Substitutions in an antibody Fv against a DUF5659 domain-containing protein

The target is a DUF5659 domain-containing protein from a marine sediment metagenome.

Target sequence: MDTGDSKQVNKKKTKIQLRRMRENAWLKEILSKEGGRDFIWRLLIQCGVYHTSFTGDAPQTFFNEGKRQIGLWVLTEIDEADIHAMSIMQEENK

Starting Fv, numbered sequentially along each chain: VH: EVKLEESGGGLVQPGGSMKLSCVASGFSILFAHLNWVRQSPEKGLDWVAEIKSKPFDSVTHYAESVKGRFTISRDDSKNSVYLQMNNLRPEDTGIYYCTPSRSYFEYWGQGTLVTVSA VL: DVVMTQTPLSLPVSLGDQASISCRSSQSLDGDGGFIYLHWFLQKPGQSPKLLIYKVSNRASGVPERFSGSGSGTDFTLKISRVEAEDLGVYFCSQATQLPVTFGGGTKLEIK

Structure prediction before any mutation:
């Protein structure tokens, strides 16, 4: 009873971790190539991670913050894949 | 090559103050979260504080043992992070390391020794 | 706080031996479906800690294949398949799944 339930829960967690490991490995591969870094850099710029979301217009402010939150998620994923990638991209885009 | 160089340690009496500095080279700290971790024979490795990167609003976190006494800060234009330590106690004695991390502590400096003793 | 308990405290070996170090957490380190932030470090005398294994089982850059990590939940293991002289020192585990970040007490790997 207990052993069977634990094995099923652990099996599901293992599948999720394996998928995330695969995603992480492919993001690392993307970041290892100049073209991949070019795209990811453009994505970060489109998300506006450095810019304030505030405007004098509340709907536009919420829209800008939504884009920025996606950019923050991308930054987290980049860090999970390769801690050096942001430094490389910063140097490349000076 | 990534390097971190801590400085500012020394001998200080209990109740005193001291400010540690850490200068990074070989990468920009702009997108990095920075940590102070200390090491002593009595307590081993002991995490002290974290400051998140500017996109994450430079949010700070502190170990309970230093909260209210220590302040972590960053100066991205100097590629540096600091630890202001006030009301120092003998248990704060140790080697203080600066380490960038968002998920793991890949690089560590050489450390700077802080001795709090009468 | 998550307490990290390492065993053994001291591990005397002969060169070429297999070594195994255990790290146990007081709470499950399984996150909400993400990575488990359990890391292993080696500290040689007079040096800073050096990352060996991150996120349970990933070798850091330049770490030989003889090092491997495994585990889940509360029970984690670092294995060295063939100990070499350069492997001697103190091994630490850490968890960064939740704040505060906490470290194990260390395991000294030494020649018998």
């Amino acid at each position: 009873m207990d052993t069977g339930d634990s094995k099923q829960v652990n099996k599901k967690k293992t599948k999720i971790q394996l998928r995330r490991m695969r995603e992480n490995a492919w993001l690392k591969e993307i970041l290892s190539k100049e073209g991949g870094r070019d795209f990811i850099w453009r994505l970060l710029i489109q998300c506006g991670v450095y810019h304030t979301s505030f405007t004098g217009d509340a709907p536009q402010t919420f829209f800008n913050e939504g884009k920025r939150q996606i950019g923050l998620w991308v930054l987290t994923e980049i860090d999970e894949a390769d801690i050096h990638a942001m430094s490389i991209m910063q140097e490349e885009n000076k | 090559e990534v390097k971190l160089e801590e400085s500012g340690g020394g001998l200080v009496q209990p109740g005193g103050s001291m400010k540690l500095s850490c200068v990074a080279s070989g990468f920009s700290i702009l997108f990095a979260h920075l940590n102070w971790v200390r090491q002593s024979p009595e307590k081993g490795l002991d995490w002290v504080a974290e400051i998140k990167s500017k996109p994450f609003d430079s949010v700070t976190h502190y170990a309970e043992s230093v909260k209210g006494r220590f302040t972590i800060s960053r100066d991205d234009s100097k590629n540096s992070v600091y630890l202001q330590m006030n009301n120092l106690r003998p248990e704060d004695t140790g080697i203080y390391y600066c380490t960038p991390s968002r998920s793991y502590f890949e690089y560590w400096g050489q450390g700077t020794l802080v001795t709090v003793s009468a | 706080d998550v307490v990290m308990t390492q065993t053994p405290l001291s591990l005397p070996v002969s060169l070429g031996d297999q070594a195994s170090i255990s790290c146990r957490s007081s709470q499950s380190l399984d996150g909400d479906g993400g990575f488990i932030y359990l890391h292993w470090f080696l500290q040689k005398p007079g040096q800073s800690p050096k990352l060996l294994i991150y996120k349970v089982s990933n070798r850091a850059s330049g770490v030989p294949e003889r090092f491997s990590g495994s585990g889940s939940g509360t029970d984690f293991t670092l294995k060295i398949s063939r100990v070499e002289a350069e492997d001697l020192g103190v091994y630490f585990c850490s968890q960064a799944t939740q704040l505060p970040v906490t470290f194990g007490g260390g395991t000294k790997l030494e020649i018998k």

All structures here are computed models, and all binding outcomes are predictions drawn from them, not measurements.

When VH S28N + VH F31Y is introduced into the starting sequence, predicted binding holds steady. In CDR-H1, N28 loses the backbone hydrogen bond that serine makes with target S87. Y31 keeps the ring's packing against target Y50, M86 and Q90, trading contact with L75 for a hydrogen bond to Q90. The gains and losses may cancel, and the start remains the parent sequence.

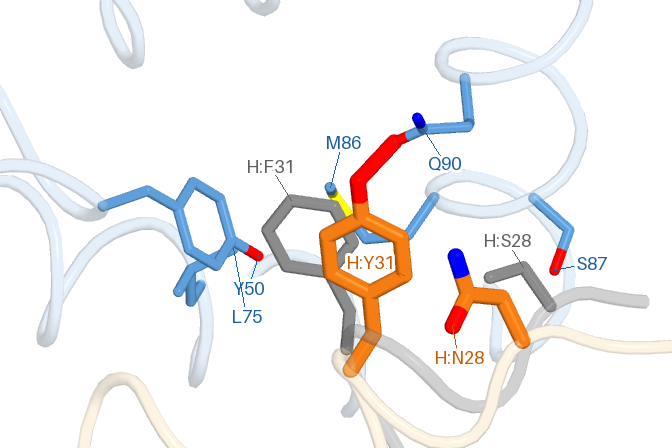
VH F31Y and VH S28N with target Y50, L75, M86, S87 and Q90, showing old side chains in gray, new ones in orange and target residues in blue. Each close-up shows one of several predicted models, with close polar atoms joined by dashes; the discussion ignores those that don't recur across predictions.

Swapping in VH F27D + VH F56N is expected to leave a much weaker binder, and the mutant cannot be placed reliably on the target. F27 only grazes target S87, whereas F56 in CDR-H2 lies against target L72 and L75. A small polar amide plausibly covers those leucines poorly, though losing the ring at 27 could also matter.

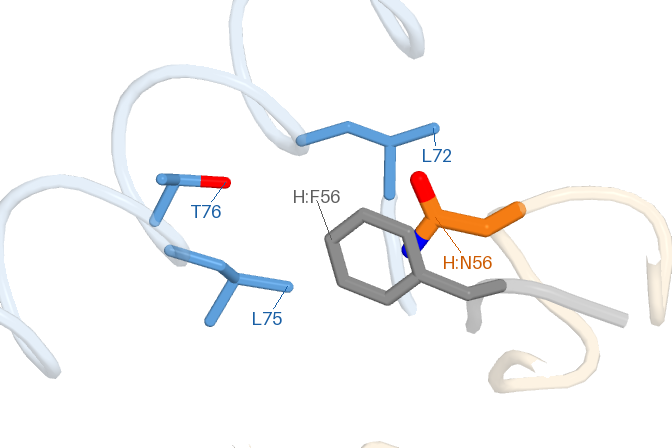
VH F56N with target L72, L75 and T76.

The VH L30V + VL I36L form is predicted to grip the target about as tightly as the parent sequence. The shorter V30 leaves target Y50 and merely brushes Q90, while L36 in CDR-L1 loses a faint contact with target Q17. Neither original contact appears essential, and neither substitution is kept.

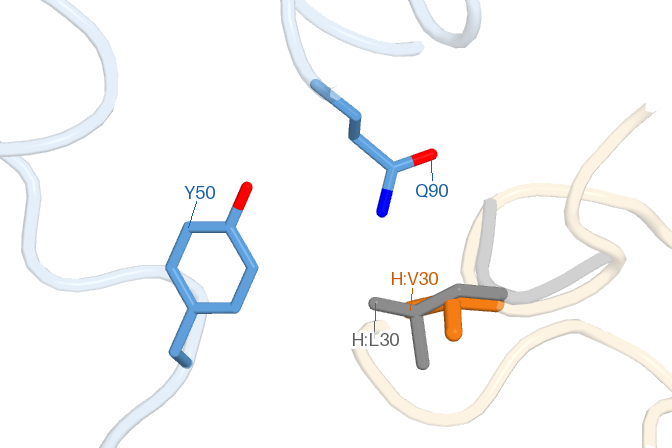
VH L30V with target Y50 and Q90.

Next comes VH F31Q + VH P55F + VH F56D + VL D30Y, a far looser binder by prediction, with no dependable bound model. In the parent sequence, VH F31, P55 and F56 all meet target L75, P55 makes a backbone hydrogen bond with target R68, and VL D30 forms a salt bridge with target K13. Putting polar groups on a hydrophobic patch is a likely cost, but the substitutions cannot be judged separately.

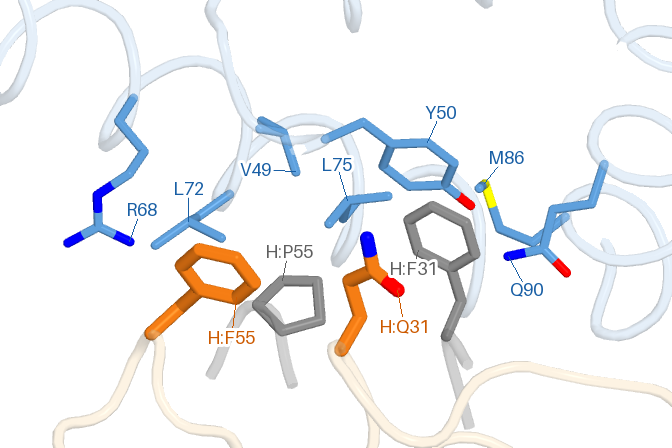
VH F31Q and VH P55F with target V49, Y50, R68, L72, L75, M86 and Q90.

Once VH Y104R + VL Y37M is made, the computed interaction is undermined and the binding geometry becomes uncertain. Y104 in CDR-H3 has only glancing contact with target D79 and I83. VL Y37 both packs against and hydrogen-bonds to target E80, and methionine has no hydroxyl to offer that carboxylate, which may explain the decline.

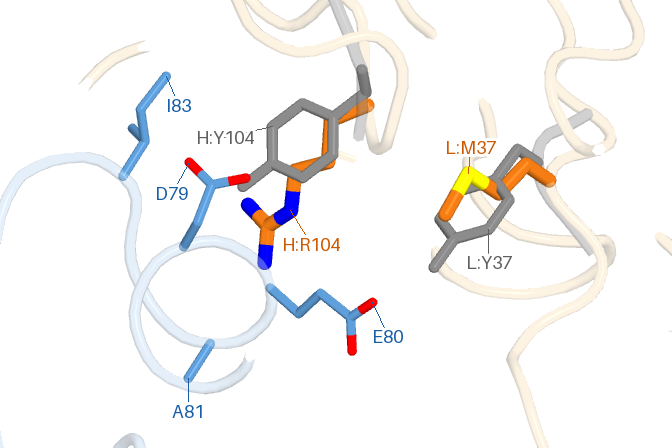
VH Y104R and VL Y37M with target D79, E80, A81 and I83.

When VL G34S + VL K55S is introduced, predicted binding declines, again without a trustworthy placement. G34 sits lightly against target Q17 and R20. K55 in CDR-L2 forms a salt bridge with target E80 and a hydrogen bond to its backbone. Serine is short and uncharged, so it cannot replace the salt bridge, and replacing the glycine might also strain CDR-L1.

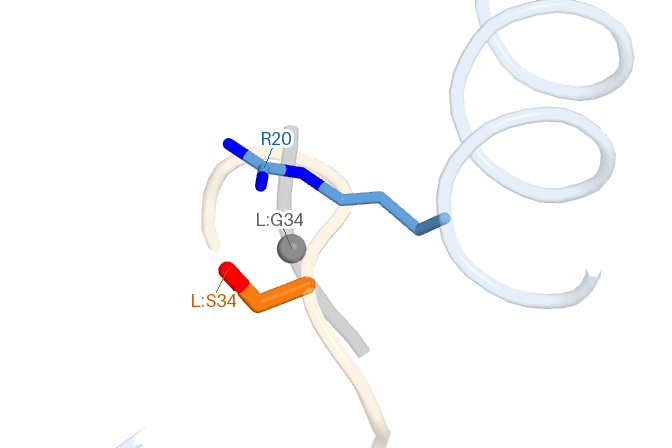
VL G34S with target R20.

Swapping in VH F31Y + VH P55V + VH F56W + VL G33N is predicted to weaken binding greatly, leaving the complex poorly defined. VL G33 normally makes a backbone hydrogen bond with target R20. Y31 is tolerated in the first mutant, so suspicion falls on the other substitutions. Losing the rigid proline and enlarging its neighbor could spoil the fit against target L72 and L75, even though both residues stay hydrophobic.

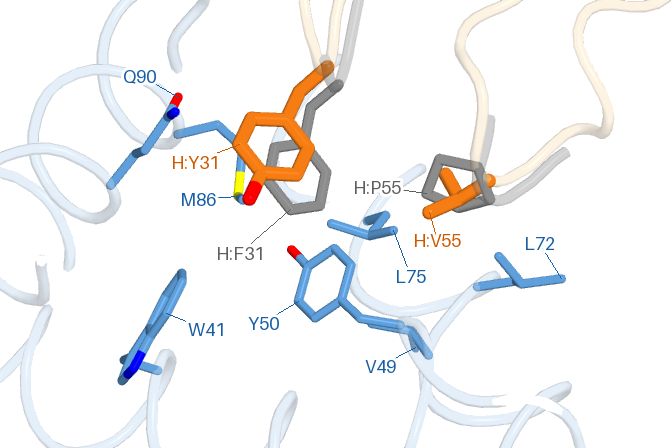
VH F31Y and VH P55V with target W41, V49, Y50, L72, L75, M86 and Q90.

The VH F27Y + VL I36L form grips just as tightly in the prediction. Y27 still skims target S87 and now also I83, while L36 skims target Q17 as isoleucine does. These conservative changes add no firm contact, and the parent sequence stays unchanged.

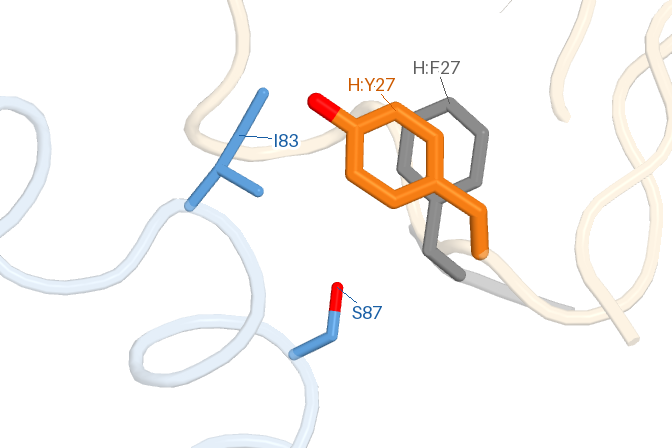
VH F27Y with target I83 and S87.

The mutant VH L30D + VH F31Y is predicted to be a tighter binder and becomes the parent sequence. D30 gives up leucine's packing on target Y50 for a hydrogen bond to target Q90, whose amide can donate to a carboxylate. Y31 retains the ring's contacts with target Y50, L75, M86 and Q90. The new hydrogen bond is an appealing explanation, although D30 is never tested alone.

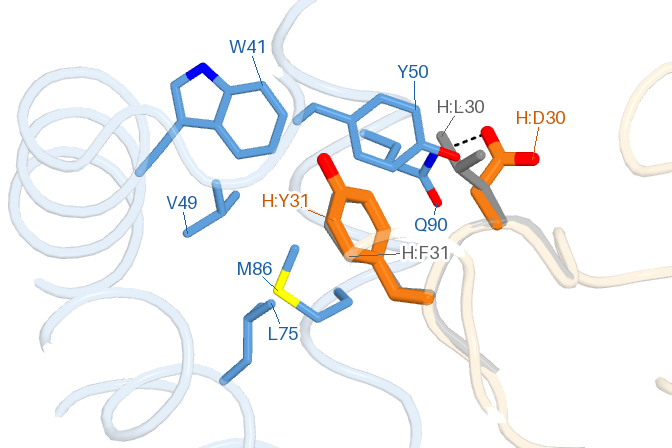
VH F31Y and VH L30D with target W41, V49, Y50, L75, M86 and Q90.

Once VH S28N + VH Y104R + VL G33N + VL I36T is made, the modeled interaction is strengthened, and this mutant becomes the parent sequence. Where S28 has come to sit only lightly on target S87 and Q90, N28 packs against both and makes a backbone hydrogen bond with S87. N33 restores the backbone hydrogen bond to target R20, which has faded in the preceding parent sequence, and T36 brushes target Q17.

R104 hydrogen-bonds to the backbone of target A81, replacing tyrosine's bonds to the D79 and E80 backbone and its packing on I83. VL K55 also loses its bond to the E80 backbone. Arginine may suit this acidic stretch, but the credit belongs to the set. Its acceptance here hints that VL Y37M is the costly half of their earlier pairing.

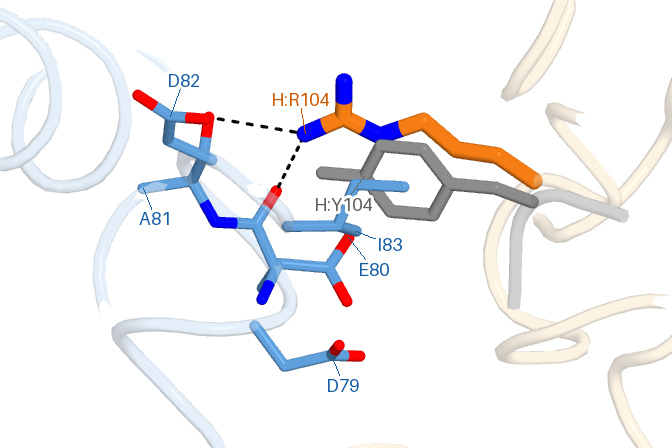
VH Y104R with target D79, E80, A81, D82 and I83.

When the reversions VH Y31F + VH R104Y are introduced, predicted binding holds steady. F31 meets the same target residues as Y31. Y104 hydrogen-bonds to the backbone of target D79, E80 and A81 and packs on E80 and I83, while VH S103 and VL K55 gain hydrogen bonds to E80. The extra contacts bring no clear benefit, suggesting that both positions accept either residue. Y31 and R104 stay.

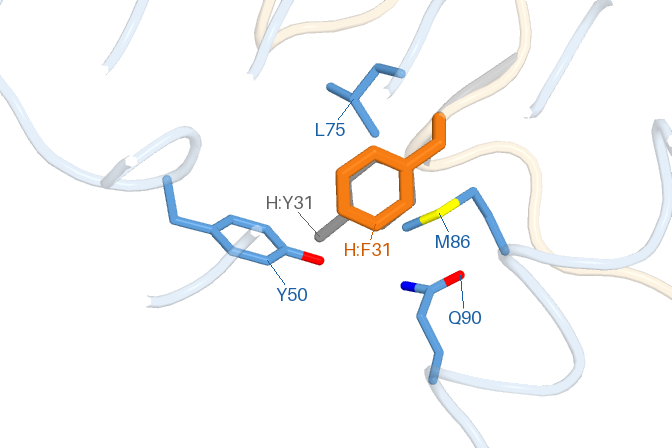
VH Y31F with target Y50, L75, M86 and Q90.

Swapping in VH P100I + VL G31N is expected to give a stronger binder, and both are carried forward. Neither position, in CDR-H3 and CDR-L1 respectively, has a stable contact with the target before or after. Elsewhere, VH F27 gains packing on target H84, while VH S101 and R104 lose hydrogen bonds to target D79 and A81. The contacts do not explain the gain, though replacing a proline and a glycine could reshape the loops.

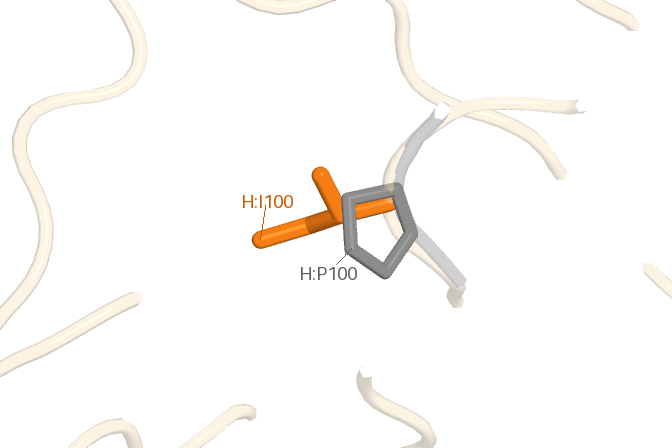
VH P100I, with no target residue near enough to draw.

The VH A32V + VH D57N form is predicted to grip as tightly as the parent sequence and is not adopted. V32 just reaches target I83, and N57 stays at the edge of target R68, so the aspartate's charge seems to matter little. VH E106 and VL K55 lose packing on target I83 and E80, respectively, without evident net cost.

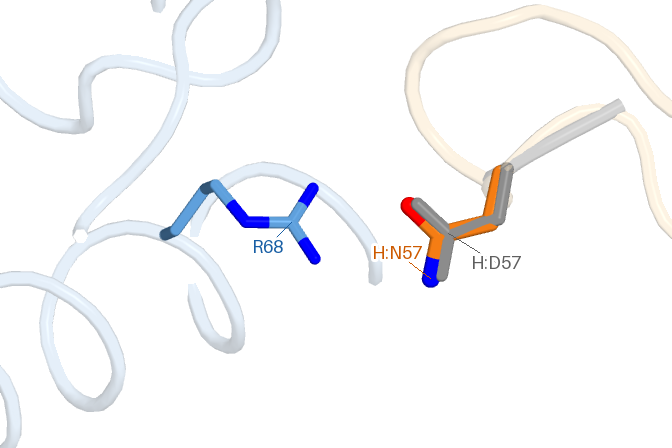
VH D57N with target R68.

Next is VH F27N + VH Y31R, a much looser binder by prediction, for which no reliable complex emerges. By now F27 rests on target I83 and H84, and Y31 on target Y50, L75, M86 and Q90. Both rings are removed together, and arginine probably brings an unwelcome charge to a largely nonpolar site.

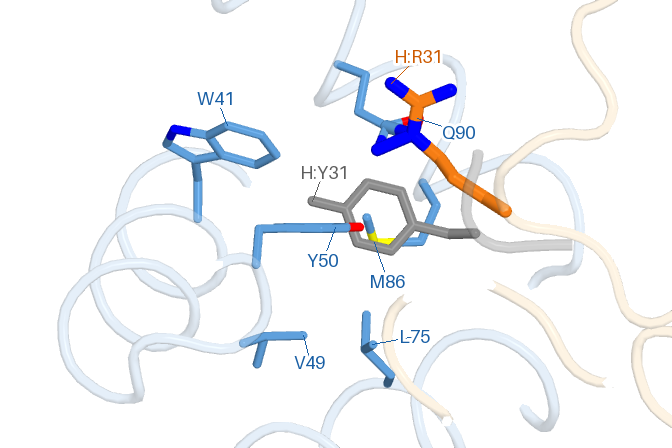
VH Y31R with target W41, V49, Y50, L75, M86 and Q90.

Once VH D30L + VL D30E + VL N33G + VL G34Y is made, the predicted interaction is severely undermined. VH L30 returns to target Y50, losing the hydrogen bond to Q90, and VH Y31 also slips off Q90. VL G33 loses the backbone bond to target R20, and VL E30 only grazes target K13 and Q17. VL Y34 adds packing on R20 and a hydrogen bond to target E77, but these evidently do not compensate. Both mutants that replace VL G34 fare worse, so the loop may need glycine there.

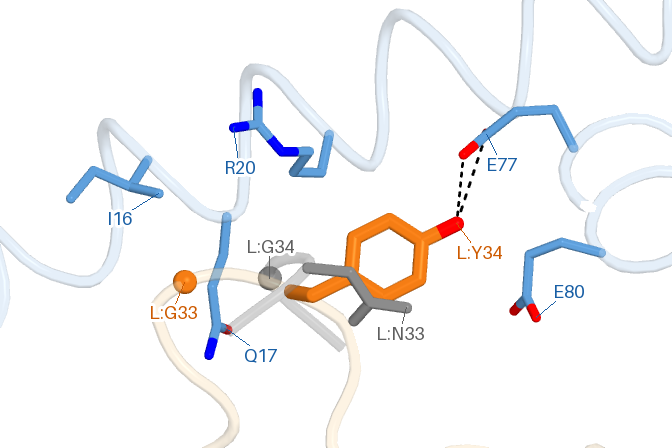
VL G34Y and VL N33G with target I16, Q17, R20, E77 and E80.

When VH Y31I + VH K54I is introduced, predicted binding falls sharply and the binder's position is no longer well defined. Y31 and K54, the latter in CDR-H2, both pack on target Y50. Isoleucine is hydrophobic but shorter and branched, and may reproduce neither the ring's broad face nor lysine's reach. The parent sequence is retained.

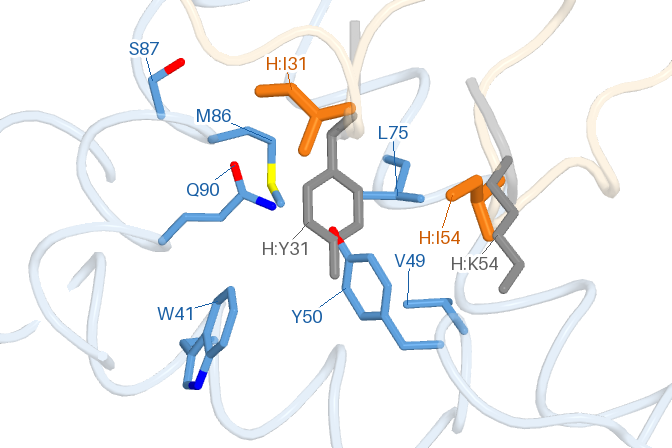
VH Y31I and VH K54I with target W41, V49, Y50, L75, M86, S87 and Q90.

The best design carries VH S28N + L30D + F31Y + P100I + Y104R and VL G31N + G33N + I36T. It is predicted to bind far better than the start, with moderate confidence in the modeled interface.

Final sequence: VH: EVKLEESGGGLVQPGGSMKLSCVASGFNIDYAHLNWVRQSPEKGLDWVAEIKSKPFDSVTHYAESVKGRFTISRDDSKNSVYLQMNNLRPEDTGIYYCTISRSRFEYWGQGTLVTVSA VL: DVVMTQTPLSLPVSLGDQASISCRSSQSLDNDNGFTYLHWFLQKPGQSPKLLIYKVSNRASGVPERFSGSGSGTDFTLKISRVEAEDLGVYFCSQATQLPVTFGGGTKLEIK

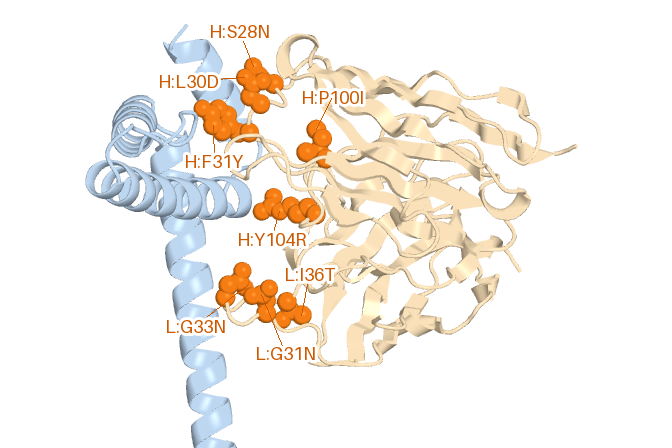
The final complex, with the target in pale blue, the binder in pale orange and side chains that differ from the start as orange spheres.

The predictions favor an aromatic ring, phenylalanine or tyrosine, at VH 31 against target Y50, L75, M86 and Q90, with VH K54, P55 and F56 completing the cover of Y50, L72 and L75. They also favor keeping a ring at VH 27, which joins VH Y107 on target I83 and H84. Around target S87 and Q90, the best design uses small polar side chains, VH N28 and D30.

At target E80, the predictions favor a hydrogen-bond donor and a positive charge, supplied by VL Y37 and K55, with arginine or tyrosine at VH 104 reaching the nearby backbone. Near target R20, they favor VL N33 and G34 beside the packing of VL F35. VH I100 and VL N31 appear to help indirectly as a pair.

The changes to avoid, as inferred from combined substitutions, are polar, charged or branched replacements for the key rings, remodeling of VH P55 and F56, and removal of the partners of target E80.